User: The target is an Rrf2 family transcriptional regulator from Pediococcus ethanolidurans.

Target sequence: MKLRLNTRFADAIHTLSLIYVRSDQNINSTQIAGSVNTNPVVIRRLIADLKKANLVATSQGKAKIELVKTPNKITLLEIYEAVDNGHLLNVDTNTNLNCIIGGNIQSVLSDYYKELESNVKQQLAKKTLADMIDKILTNARTKEKNKNEQ

Starting minibinder: GPKKTFDELTPEQKAEYQKPENSFLVAAAEVRAIREGWAKNLTEEQKAEILKNWPNKVAEFEAFKEAFFSAN

Reply: All structures here are computed, so every effect on binding is a prediction rather than a measurement.

User: Are Ala33 to Tyr and Asn41 to His likely to make the binder stickier?

Reply: No, likely unchanged. In the binder's first helix, Ala33 only grazes target Tyr20, whereas tyrosine hydrogen-bonds to target Asp134 and meets Leu137. In a loop, His41 adds target Lys135 to the existing Asp134 contact. Losses elsewhere, including binder Glu21's salt bridge to target Arg22, may offset this. The starting design remains the parent.

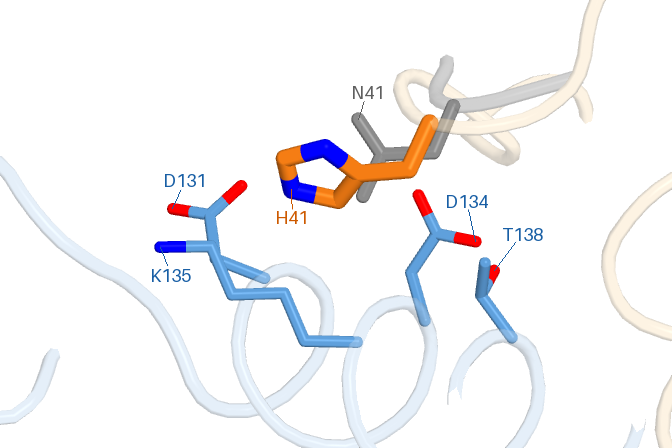
Asn41 to His near target Asp134 and Lys135, with the old side chain gray, the new one orange and target residues blue. Only one of the repeated predictions is pictured each time, with dashes for its possible hydrogen bonds; the text goes by what most predictions agree on, which may be fewer bonds.

User: What does Trp38 to Ser do to binding?

Reply: It sharply weakens predicted binding, leaving no reliable pose. This loop tryptophan covers target Tyr20, Pro71, Asn72, Ala130, Ile133 and Asp134, a surface probably too broad for serine.

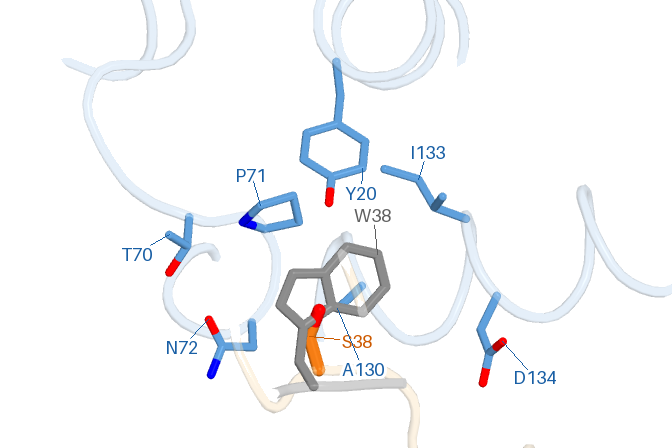
Trp38 to Ser near target Tyr20, Pro71 and Ile133.

User: Any binding penalty from Ser23 to Asp with Ala29 to Ser?

Reply: None predicted, and no bonus either. In the first helix, position 23 loses its hydrogen bond to target Glu144, and position 29 keeps target Leu137 but leaves Val21. Neither lost contact seems essential, and the parent stays.

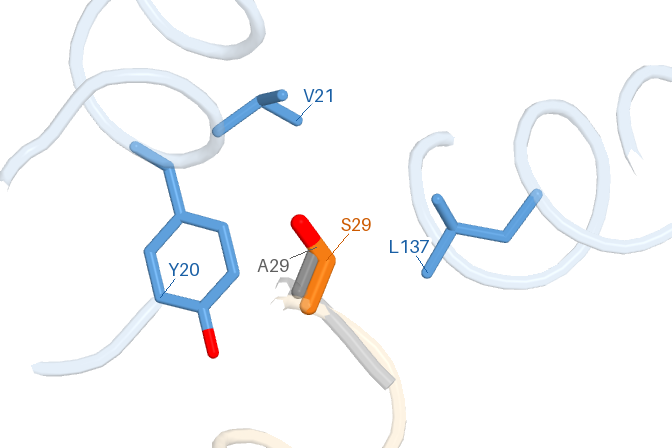
Ala29 to Ser near target Val21 and Leu137.

User: Briefly, what is the expected effect of Arg32 to Met with Glu36 to Tyr?

Reply: Expected to diminish binding greatly, with no dependable pose. Both original helix residues hydrogen-bond to target Tyr20, and Arg32 also bonds to target Ser23 and pairs with Asp24. Disrupting this polar network may be responsible, though the edits cannot be separated.

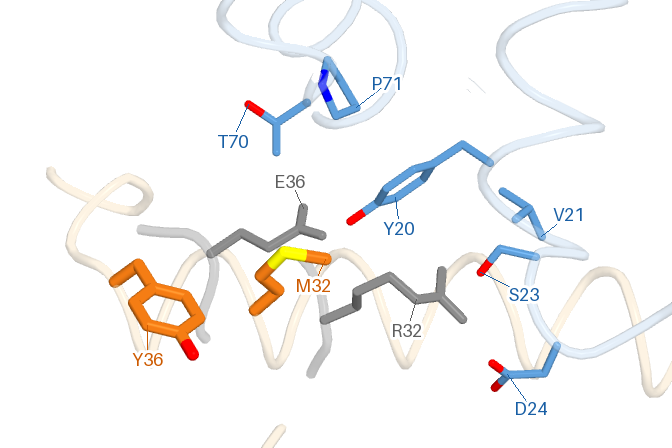
Arg32 to Met and Glu36 to Tyr, overlaid on the parent's pose near target Tyr20 and Asp24.

User: Is Trp38 to Arg likely to make the binder stickier?

Reply: No, likely far less sticky, and its placement becomes uncertain. Arginine is long, but its charged, flexible side chain presumably cannot replace a broad ring against target Tyr20 and Pro71.

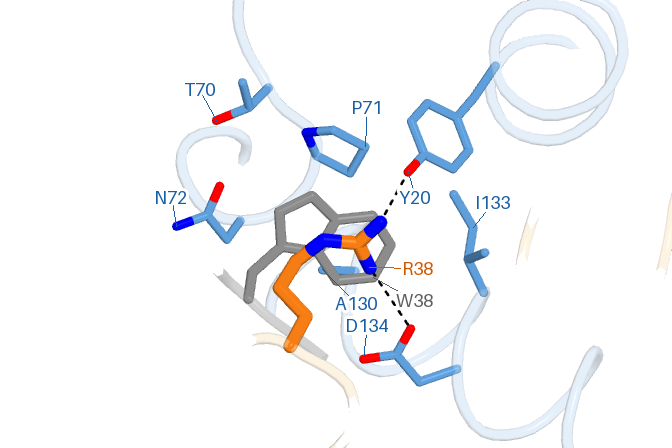
Trp38 to Arg near target Tyr20, Pro71 and Asp134.

User: What does Glu30 to Ile do to binding?

Reply: It severely weakens modelled binding, and no trustworthy pose emerges. Glu30, in the first helix, lies against target Leu137 and forms a salt bridge with Arg141. A branched, nonpolar side chain may sit poorly beside that charge.

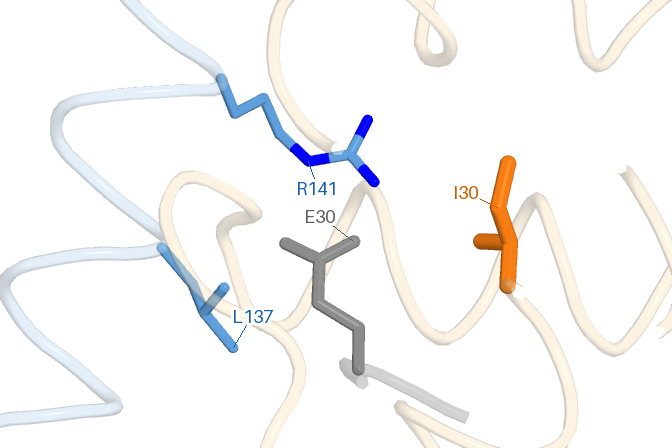
Glu30 to Ile, overlaid on the parent's pose near target Leu137 and Arg141.

User: Any binding penalty from Ala33 to Phe?

Reply: None; it's a large predicted bonus, and this candidate becomes the parent. Where alanine hardly reached the target, phenylalanine nestles against its Tyr20, Ala130, Ile133, Asp134 and Leu137. Filling this largely hydrophobic patch apparently outweighs hydrogen bonds lost by binder Arg32 and Glu36.

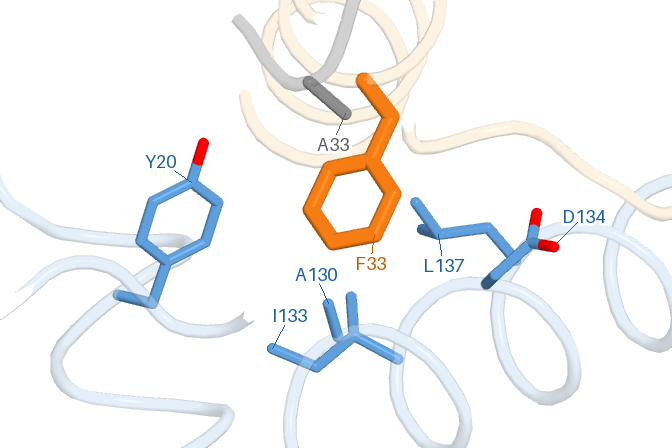
Ala33 to Phe among target Tyr20, Ile133 and Leu137.

User: What effect is expected from Asn22 to Lys with Trp38 to Phe?

Reply: Binding is expected to fall steeply, without a reliable pose. Asn22, in the first helix, skims target Arg22, which could repel lysine. Phenylalanine may also cover target Tyr20, Thr70, Pro71 and Asn72 less fully than tryptophan. Either edit could be responsible.

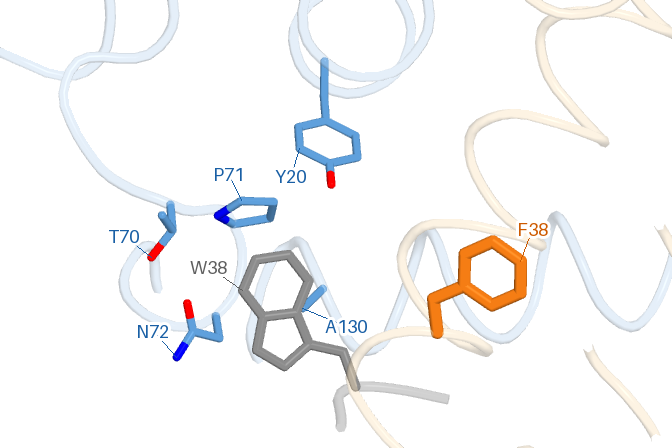
Trp38 to Phe, overlaid on the parent's pose near target Tyr20 and Pro71.

User: Is Glu30 to Tyr likely to make the binder stickier?

Reply: No, likely much less sticky, with no convincing pose. The salt bridge to target Arg141 is sacrificed, and a bulky ring may fit here no better than isoleucine.

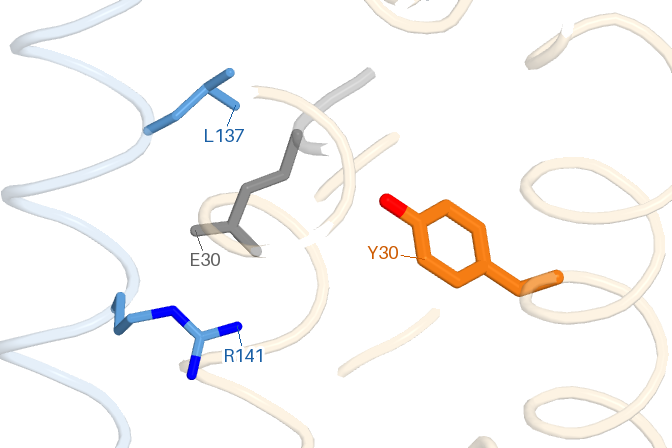
Glu30 to Tyr, overlaid on the parent's pose near target Leu137 and Arg141.

User: What do Leu25 to Asn and Phe33 to Tyr do to binding?

Reply: They greatly weaken predicted binding, leaving the pose unresolved. Asparagine replaces a helix leucine that rests on target Arg22, while tyrosine brings a hydroxyl to the patch around target Ile133. Tyr33 was accommodated in the first candidate, so it cannot simply be assigned the blame.

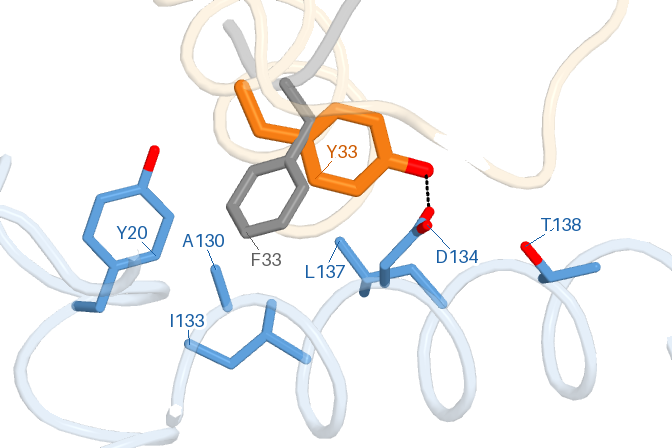
Phe33 to Tyr near target Ile133, Asp134 and Leu137.

User: Any binding penalty from Asn22 to Met?

Reply: None; the prediction is a bonus, making this the parent. Asparagine only brushed target Arg22, whereas methionine settles against target Val21, although binder Ala29 loses that contact. A flexible, nonpolar side chain plausibly suits the valine.

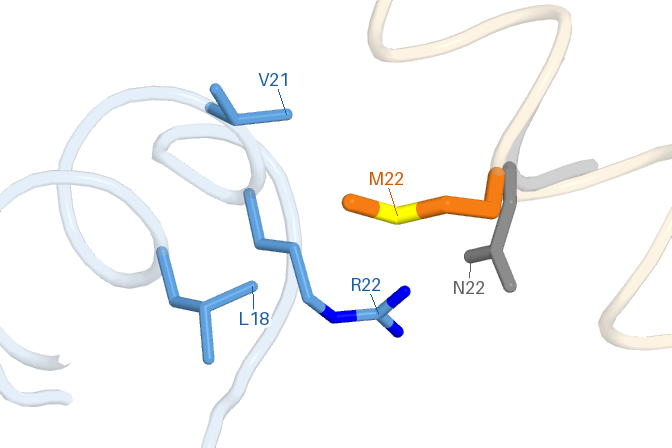
Asn22 to Met near target Val21 and Arg22.

User: In short, what should I expect from Ala29 to Glu with Glu30 to Tyr?

Reply: Expect greatly diminished binding and no credible pose. Ala29 lies just within reach of target Tyr20, Val21 and Leu137, an unpromising setting for a charge. However, Tyr30, which removes the bridge to target Arg141, was already very damaging alone.

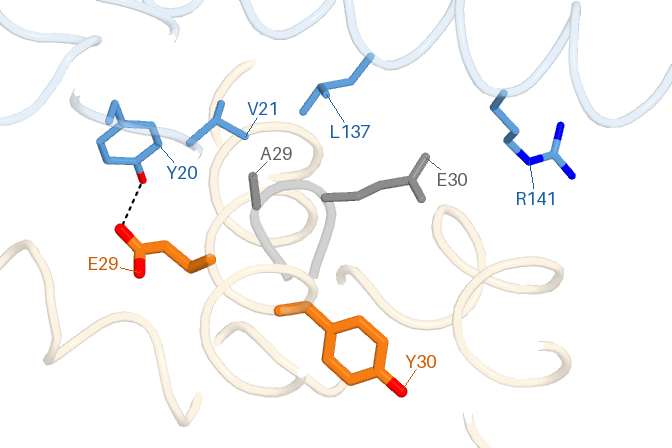
Ala29 to Glu and Glu30 to Tyr near target Val21, Leu137 and Arg141.

User: Are Glu30 to Asp and Asn41 to Gln likely to make the binder stickier?

Reply: No, likely less sticky. Asp30 preserves the salt bridge to target Arg141. Gln41 keeps a backbone hydrogen bond to target Asp134 and contact with Thr138, but loses asparagine's second bond to Asp134. That loss may matter, though neither edit is isolated.

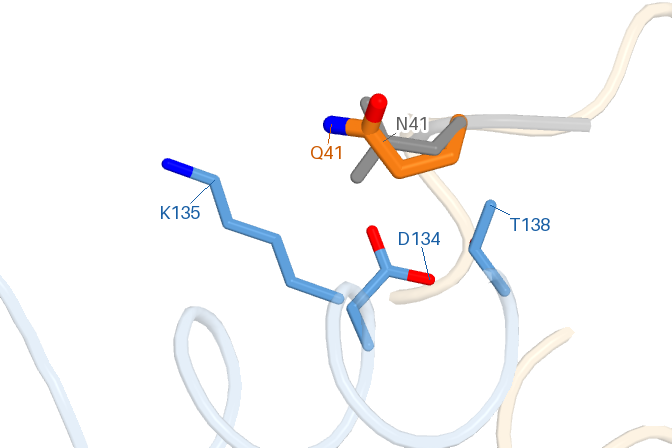
Asn41 to Gln near target Asp134 and Thr138.

User: What do Ala29 to Leu and Asn41 to His do to binding?

Reply: They weaken it in the prediction. Leucine reaches further than alanine, engaging target Tyr20, Val21, Ile133 and Leu137, but binder Phe33 loses Tyr20. His41 gains target Lys135 and drops the backbone bond to Asp134. The added contacts may come at the expense of better ones.

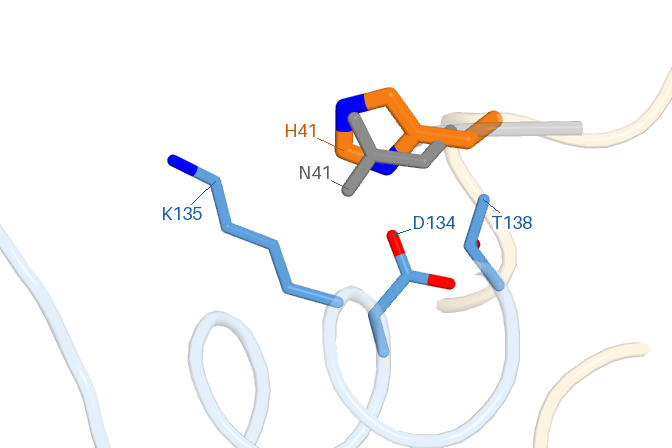
Asn41 to His near target Asp134, Lys135 and Thr138.

User: Any binding penalty from Arg32 to Tyr?

Reply: Yes, a heavy predicted penalty, with no settled pose. Arg32 hydrogen-bonds to target Tyr20, and a rigid ring probably cannot reproduce its reach and geometry.

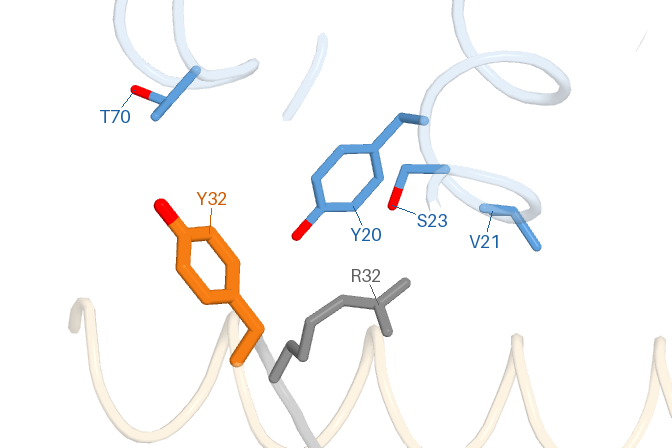
Arg32 to Tyr near target Tyr20 and Ser23.

User: What is the expected effect of Val26 to Met with Glu30 to Gln?

Reply: Expected to enhance binding, so both edits enter the parent. Val26, in the first helix, made only glancing contact, whereas Met26 and Gln30 both press against target Leu137. Position 30 gives up its salt bridge, but Glu49 in the binder's second helix now pairs with target Arg141 and Lys145. Better packing and this handover may explain the shared gain.

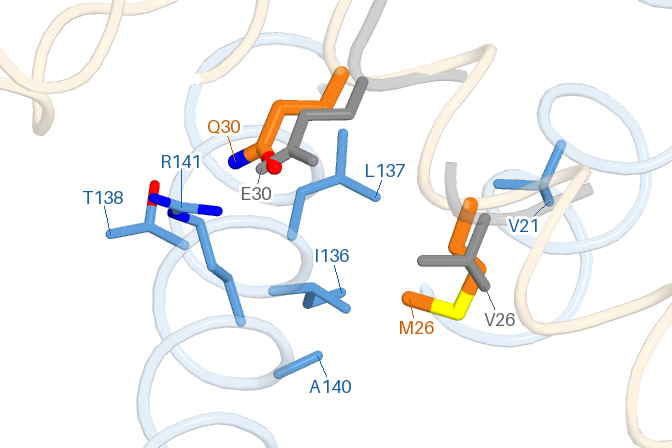
Val26 to Met and Glu30 to Gln near target Leu137 and Arg141.

User: Is Phe33 to Arg likely to make the binder stickier?

Reply: No, likely far less sticky. Arginine gains a salt bridge to target Asp134 and a backbone hydrogen bond with Tyr20, but loses the ring's packing against target Tyr20, Pro71, Ala130 and Ile133. Polar bonds seem a poor substitute here.

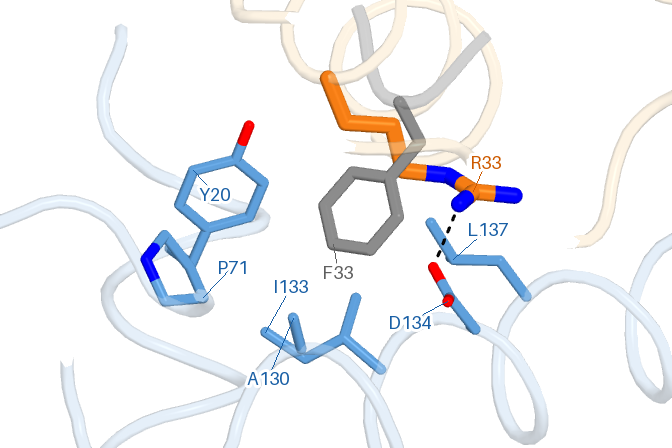
Phe33 to Arg near target Tyr20, Ile133 and Asp134.

User: Which design comes out best overall?

Reply: The parent carrying Asn22 to Met, Val26 to Met, Glu30 to Gln and Ala33 to Phe. It is predicted to bind far better than the start, with a confidently modelled interface.

Final sequence: GPKKTFDELTPEQKAEYQKPEMSFLMAAAQVRFIREGWAKNLTEEQKAEILKNWPNKVAEFEAFKEAFFSAN

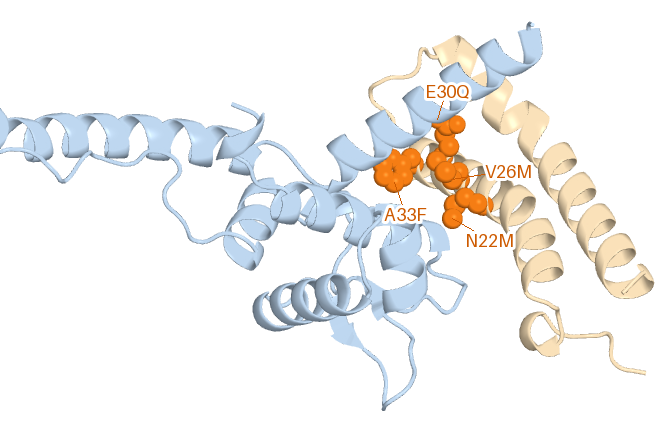
The final complex, with the target pale blue, the binder pale orange and side chains that differ from the start as orange spheres.

User: What does this target want from a binder?

Reply: The predictions favor two aromatic anchors: binder Phe33 on the patch around target Tyr20, Ile133 and Leu137, and binder Trp38 against target Thr70, Pro71 and Asn72. Around them, they favor nonpolar side chains, with binder Met22 and Leu25 by target Arg22, and Met26 and a small Ala29 by target Leu137.

The favored polar contacts join binder Arg32 to target Tyr20, and binder Asn41 to target Asp134. Binder position 30 suits glutamate, or glutamine alongside Met26, when binder Glu49 takes over target Arg141.

The predictions argue against replacing Trp38, putting arginine at binder position 33, or placing tyrosine at 32 and isoleucine or tyrosine at 30. Larger residues at 29 and 41 also bring no predicted gain, though they appear only in paired edits.